# A nanobody against the helical face of a death-on-curing toxin

The binder covered a mostly helical surface of its target, a type II toxin-antitoxin system death-on-curing family toxin from Actinomycetes. That surface comprised a nonpolar patch of methionine, valine and isoleucine, a neighbouring tryptophan and tyrosine, and a group of arginines.

Target sequence: MTPNVLIMINSVVLGGSAEIRDAGLLAAAATRPDAVLAGQDAYPTIEQKAAAVLHSVVRTRPFVRGNKATGWIACRMMLRCHRKRPSLSTAEAYDLIDELVTVDMSVAELVAAMKITDR

Starting nanobody (VHH): QVQLVESGGGLVQAGGSLRLSCAASGFTSSIFMMGWYRQAPGKQRELVAAIFGMGYIYYADFVKGRFTISRGNAKNTVYLQMNSLSVEDTAVYYCATELVSDLMASDPLYWGQGTQVTVSS

The predicted pose of the binder on its target:
């Protein structure tokens, strides 16, 4: 995931130019999937990598507006590239994202809640 | 109602080229993504290439620079130029699209009926 991809998604969500609030948080959110600690991937699976992007965008709010939608779409796009999808209804997806804003949910808990399946 | 019409499939010798076309119609909001999937007999449908939003392009690893996805001027048509084809590329190729209005939907993709690509050795 790169900052330019997140910027592109945010521009589509807003129907215009992307609205970056904090460039440092944007860069951090985009690079989180590739994080390495002690020589090991912090997020070794595509499910965890995609959830890590969603988690960062929603909780740190790198954009002025559209962080929830931007984070969700980025996550789903990463999963789609690996023939995977969340098996949630539209209403369940909205509820999960709202929960992610208000509850101290880990990346692992977010992965479990998305009920990711093969396409 | 969204409709996707693929064309350009056929039989080609290994090392040859084909160009696939897909035209979308009947959409009620802007197109977020248009792309190509393929399905070989007995295998799962897999993403080949896609164009997203304002021009971001994805290619699957197996493409290895052989295929090029592009979009027509009206943004409702997508092309897949396939070069250096091998027998492993034999599959039904499906056009797929996702609309901006469906970004939060559980199953956001619309599909064409597919076009057969057959590569002979």

In the starting design, binder residues F32, F52 and Y56 lay over the nonpolar patch, formed by target V5, M8, V12, I73 and M77. CDR3 reached target W72 and Y94, and its E98 formed salt bridges with target R76 and R80. Numbering is sequential along each chain and follows no antibody scheme. All structures and outcomes here are computed predictions, plausible but untested by experiment.

Each trial was made from, and compared with, the best design so far, called the parent.

## The edge of CDR2

Trial 1 was M54→K, at a binder methionine that only grazed target M8 and S11. Predicted affinity improved, and the variant became the parent. The lysine made no lasting contact with the target, so contacts did not explain the gain. A charged side chain may simply have suited this peripheral position better than a greasy one.

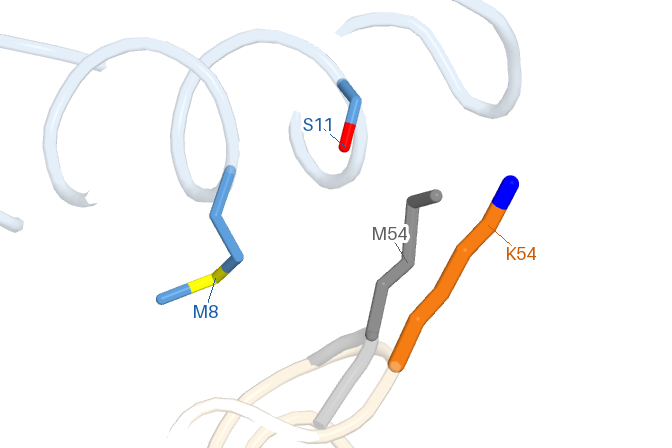
M54→K is shown beside target M8 and S11, with the old side chain gray, the new one orange and target residues blue. The close-ups each come from a single predicted structure, whose polar contacts are dashed; only those that persist from model to model count as bonds in the text.

## CDR3 along the aromatics and arginines

Trial 2 was M104→D. The binder's methionine had rested against target W72 and Y94, with its backbone hydrogen-bonded to T90. What the replacement produced was far weaker predicted binding, and the parent was kept. The variant could not be placed reliably on the target. A short, charged side chain was probably costly to bury against aromatic rings.

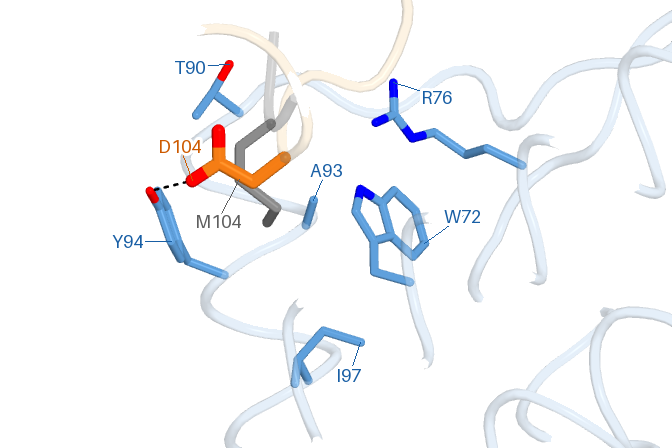
M104→D is shown among target W72, T90, Y94 and I97.

Trial 3 was A105→S/P108→I. Both binder residues had met target R76, the alanine through a backbone hydrogen bond and the proline through packing. According to the prediction, the pair left the binder about as good at holding the target, and it was not adopted. Both new residues only brushed R76, and binder M104 lost its bond to target T90. New contacts may have compensated, including a salt bridge from binder D107 to target R80 and a hydrogen bond from binder S106 to the backbone of target L88.

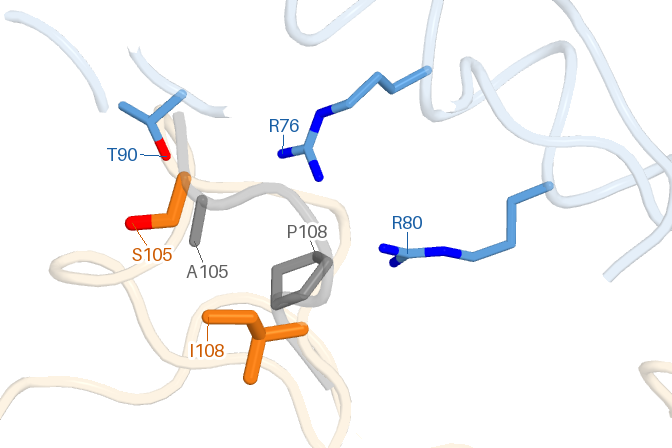
A105→S/P108→I is shown with target R76, R80 and T90.

Trial 4, P108→D, changed only the proline that lay against target R76. Modelled affinity fell, and the parent stood. Despite the nearby arginines, the aspartate found no steady partner. Binder M104 again lost its bond to target T90, although the previous trial had tolerated that. The likelier cost was an unpaired charge in place of a nonpolar side chain.

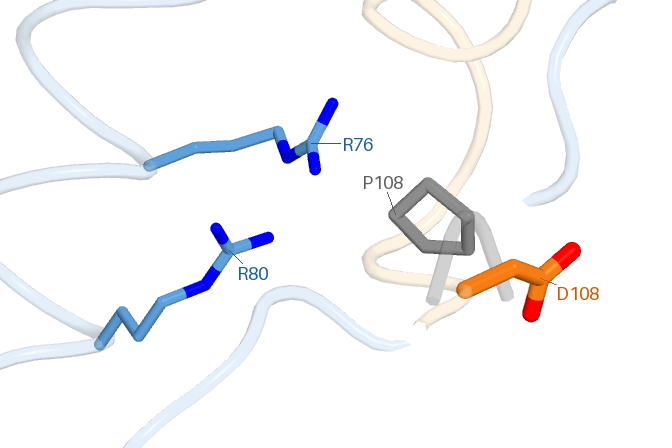
P108→D is shown near target R76 and R80.

Trial 5 was L109→W, at a binder leucine in glancing contact with target R80 and R119. The result was far weaker computed binding, so the leucine stayed. No dependable complex emerged. The bulky indole may have disturbed the way CDR3 sat against the rest of the nanobody.

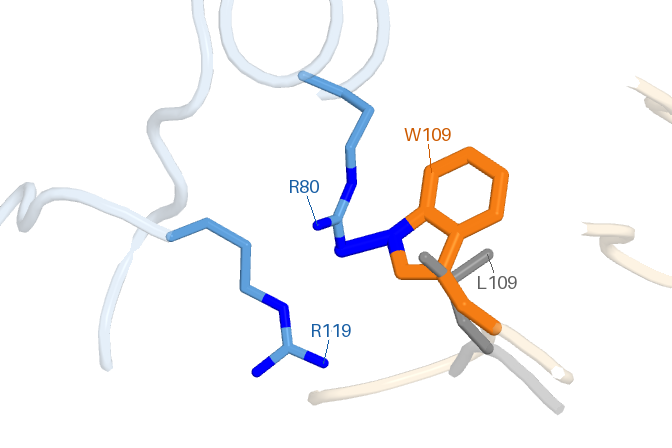
L109→W is shown with target R80 and R119.

## The nonpolar patch and neighbouring R80

Trial 6 was F32→I/F52→M. Binder F32, in CDR1, had covered target M8, V12 and I73, while F52, in CDR2, had covered M8 and M77. The prediction made this binder much worse at holding the target, and it was set aside. Its position on the target was uncertain. Both replacements were nonpolar, which suggested that shape mattered too, but their effects could not be separated here.

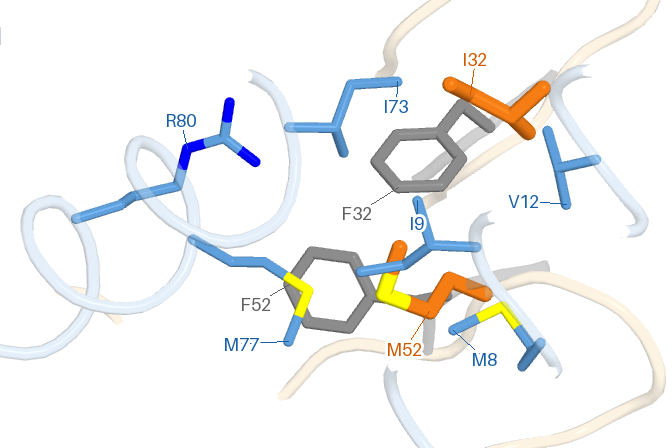
F32→I/F52→M is shown over target M8, V12, I73 and M77.

Trial 7, L109→Y, returned to the binder leucine that skimmed target R80 and R119. Predicted affinity dropped sharply, leaving the parent in place. The tyrosine did pack against R80, so the contacts offered no explanation. Together with the tryptophan result, this suggested that the position had little tolerance for large aromatic rings.

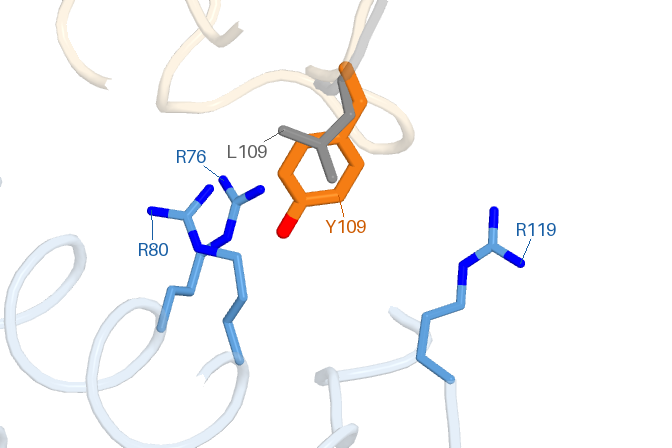
L109→Y is shown with target R76, R80 and R119.

Trial 8 was F52→N/E98→G. The binder's phenylalanine had lain on target M8 and M77, and its glutamate had paired with R76 and R80. What the two replacements produced was far weaker modelled binding, and neither was kept. No reliable arrangement of the complex was found. Losing nonpolar cover, losing the salt bridges or loosening CDR3 with a glycine could each have contributed.

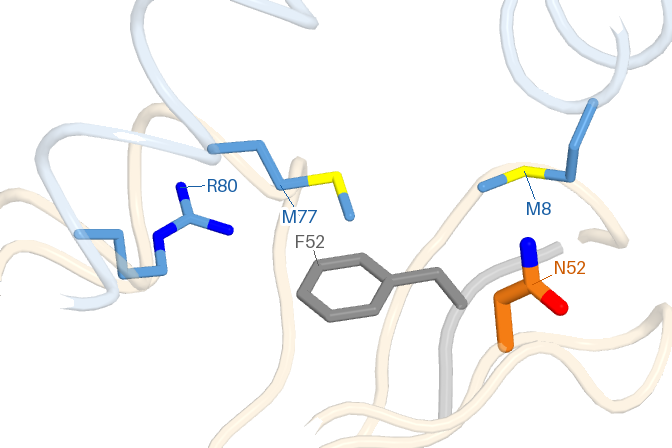
F52→N is shown with target M8, M77 and R80, with the variant laid onto the parent's pose.

## The middle of CDR3 and the CDR2 aromatics

Trial 9 was L103→W. The binder's leucine had touched target I73 and bonded through its backbone to R76. According to the prediction, the binder became worse at holding the target, and the parent remained. The tryptophan kept those contacts, spread onto target K68, A69 and W72, and added a backbone hydrogen bond to W72. Meanwhile, binder S106 came away from target S89. Fitting so large a ring may have strained the loop more than the added contacts repaid.

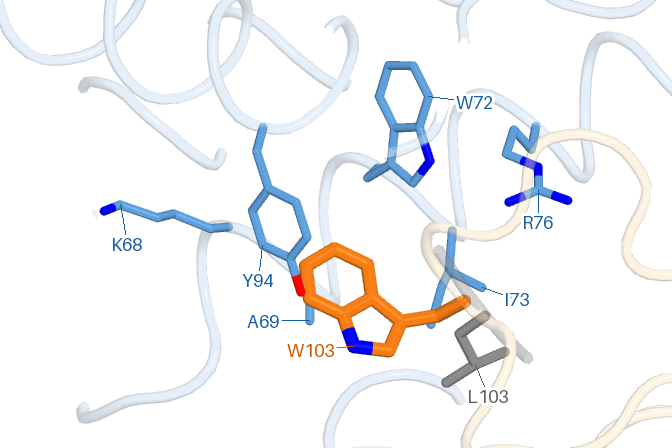
L103→W is shown among target K68, A69, W72, I73 and R76.

Trial 10 was A105→S alone, at the binder alanine whose backbone bonded to target R76. Expected affinity was essentially unaltered, and the replacement was not carried forward. The serine kept the same bond, as was reasonable for an interaction made by the main chain.

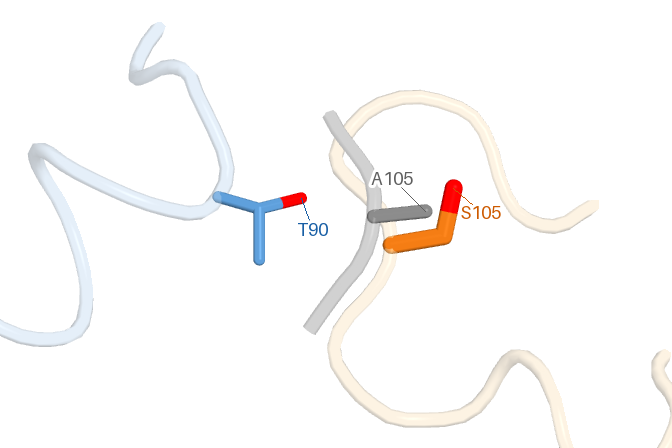
A105→S is shown beside target T90.

Trial 11 was M104→F/S106→P. Binder M104 had engaged target W72, Y94 and T90, and S106 had leaned on S89. The pair produced about the same predicted binding, so the parent was retained. The phenylalanine preserved the methionine's contacts and reached target A69, while the proline made only faint contacts and binder Y56 lost its packing against target M8. An aromatic ring seemed acceptable at 104, although opposing effects could have cancelled.

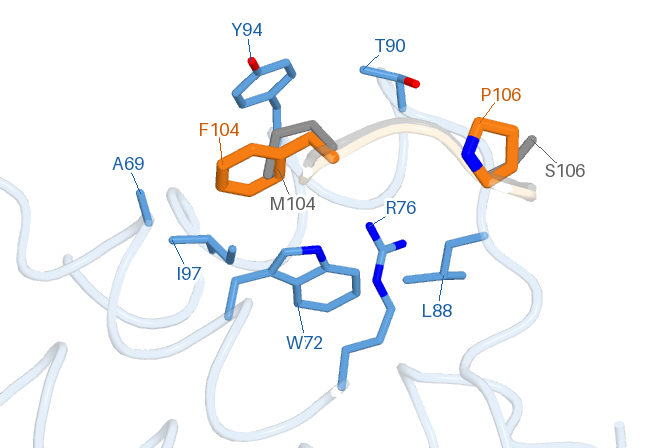
M104→F/S106→P is shown with target A69, W72, L88, T90 and Y94.

Trial 12 was F52→D/S106→A. Binder F52 had sat on target M8 and M77, and S106 against S89. In the prediction, this binder held the target far less well, and it was dropped. It had no trustworthy placement. A charge facing the methionines was the likelier cause, though neither replacement was tested alone.

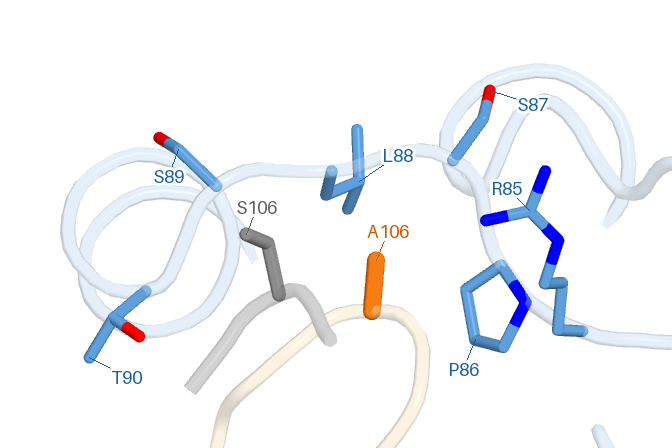
S106→A is shown beside the target stretch from R85 to T90.

Trial 13 was Y58→F/M104→F. Binder Y58 had packed against target C81 and hydrogen-bonded to its backbone, while M104 had met W72, Y94 and T90. Computed affinity hardly moved, and the parent stayed. F58 kept the packing without the hydrogen bond, F104 again added target A69, and binder D102 gained a backbone bond to target R76. The tyrosine hydroxyl appeared dispensable, at least in this combination.

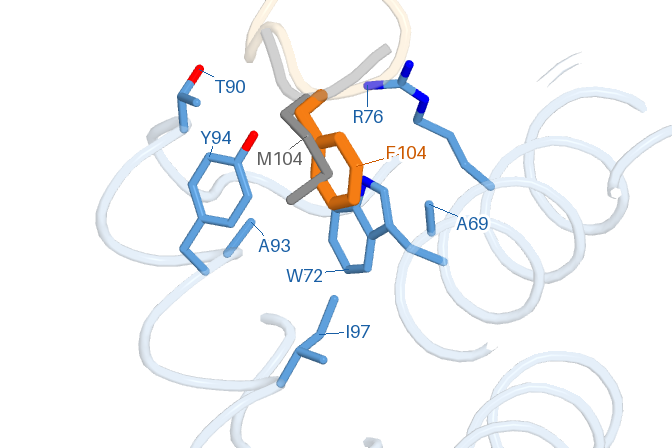
M104→F is shown among target A69, W72, T90 and Y94.

## Around target M8, V12 and I73

Trial 14, F52→I, changed only the binder ring lying on target M8 and M77. What it produced was weaker predicted binding, and it was not kept. The isoleucine still reached both methionines, but binder L47 lost contact with target C81. A flat ring probably fitted the methionines better than a branched side chain did.

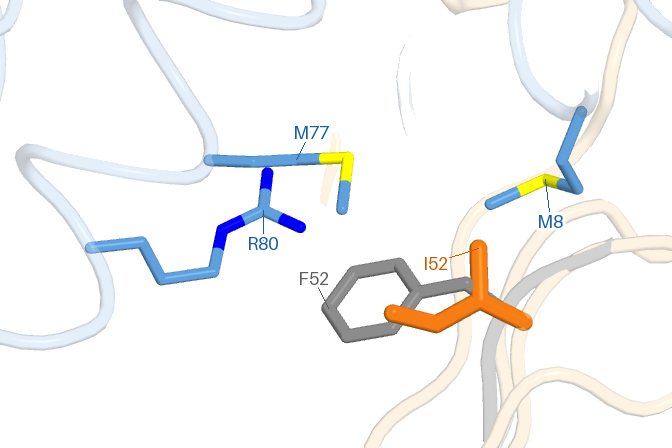
F52→I is shown with target M8, M77 and R80.

Trial 15 was F32→I alone, at the binder ring spanning target M8, V12 and I73. According to the prediction, the binder's hold weakened, so the phenylalanine remained. The isoleucine kept V12 and I73 but no longer packed against M8. Its shorter reach probably outweighed gains elsewhere, where binder L47 met target R80 and the backbone of binder L103 bonded to target W72.

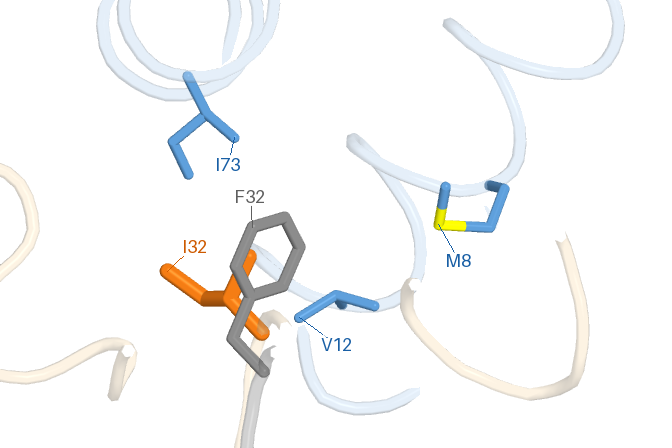
F32→I is shown with target M8, V12 and I73.

Trial 16 was G53→P, at a CDR2 glycine that had scarcely reached target M8 and V12. Modelled affinity improved, and this variant, still carrying K54, became the parent. The proline packed against both target residues. Its ring likely filled space over the nonpolar patch and may also have stiffened the loop.

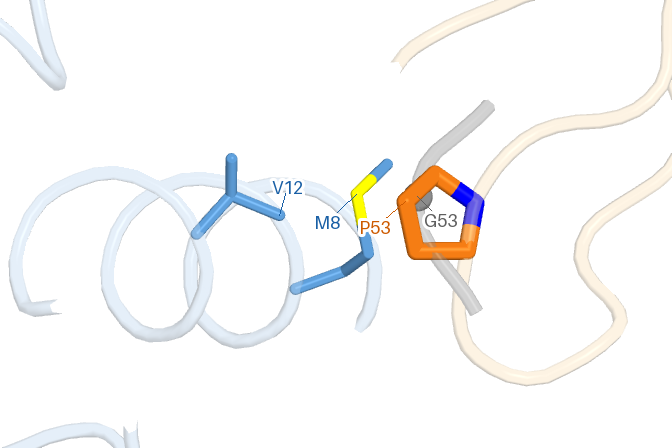
G53→P is shown beside target M8 and V12.

Trial 17 was L103→F, at the binder leucine that rested on target I73 and bonded through its backbone to R76. The replacement produced little change in expected binding and was not adopted. The phenylalanine kept those contacts and added packing against target A69 and a backbone bond to W72, but binder S106 lost its contacts with target S89 and T90. Gains and losses may have balanced, with this ring easier to accommodate than tryptophan.

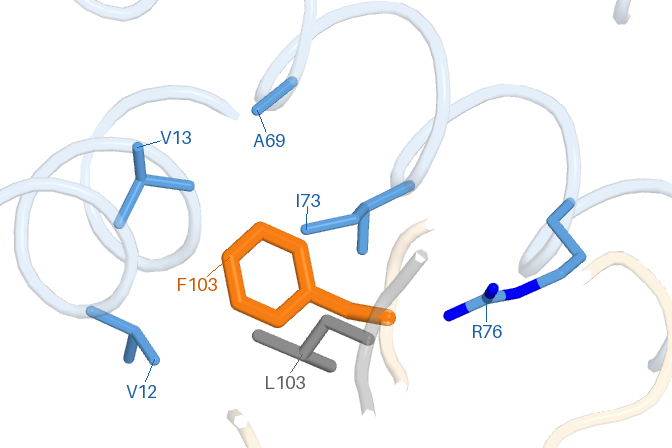
L103→F is shown among target V12, A69, I73 and R76.

Trial 18 was F52→Y/A105→S. Binder F52 had covered target M8 and M77, and the backbone of A105 had bonded to R76. The prediction made this binder better at holding the target, and both replacements were kept. Those contacts all persisted, while framework residues Y37 and Q44 newly packed against target R80 and D118, respectively. The earlier neutral result for A105→S pointed toward the tyrosine, but it came from a different parent, so the credit stayed with the pair. A small shift in the nanobody's seating may have brought the framework closer.

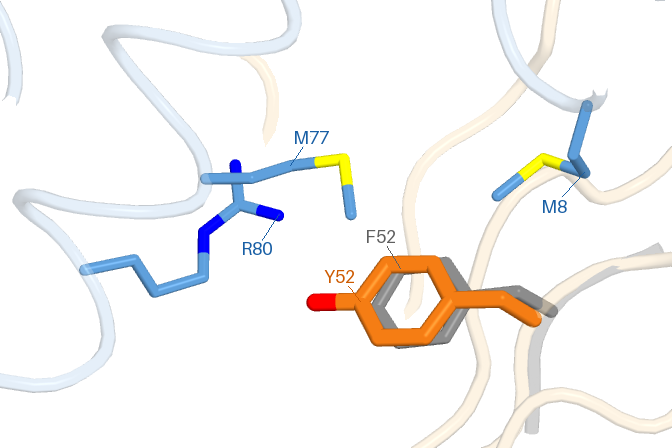
F52→Y is shown with target M8, M77 and R80.

## The whole interface

The best design overall came from trial 18 and carried F52→Y/G53→P/M54→K/A105→S. It ranked far above the start in the predictions, and its interface was modelled with confidence.

Final sequence: QVQLVESGGGLVQAGGSLRLSCAASGFTSSIFMMGWYRQAPGKQRELVAAIYPKGYIYYADFVKGRFTISRGNAKNTVYLQMNSLSVEDTAVYYCATELVSDLMSSDPLYWGQGTQVTVSS

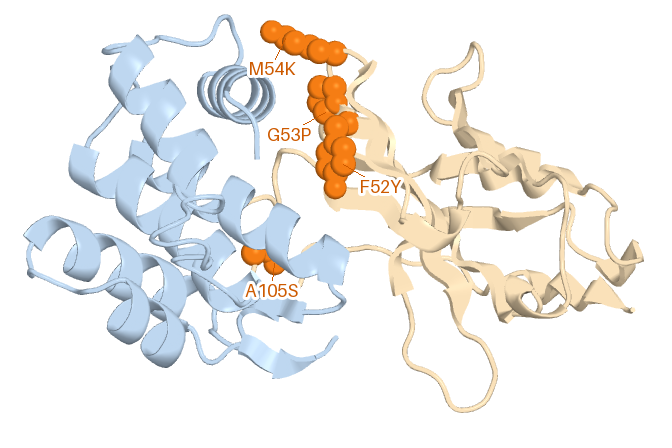
The final complex is shown with the target pale blue, the binder pale orange and the side chains that differ from the start as orange spheres.

Over target M8, V12, I73 and M77, the predictions favored broad nonpolar cover from the binder: phenylalanine at 32, an aromatic ring at 52 and proline at 53. At the peripheral position 54, they preferred lysine to methionine. In CDR3, they favored leucine or phenylalanine at 103 against target I73, and a sizeable nonpolar residue at 104 against target W72 and Y94. Position 105 bonded through its backbone and accepted alanine or serine. The best design also kept binder E98 paired with target R76 and R80, although that glutamate was never replaced alone.

The predictions disfavored isoleucine at binder 32 or 52, aspartate at 104 or 108, tryptophan at 103, and tryptophan or tyrosine at 109. Small polar or charged residues at 52 also looked unsuitable, though they were tried only in pairs. Overall, they favored rings fitted closely to the nonpolar patch, together with a CDR3 that kept its nonpolar contacts without taking on much more bulk.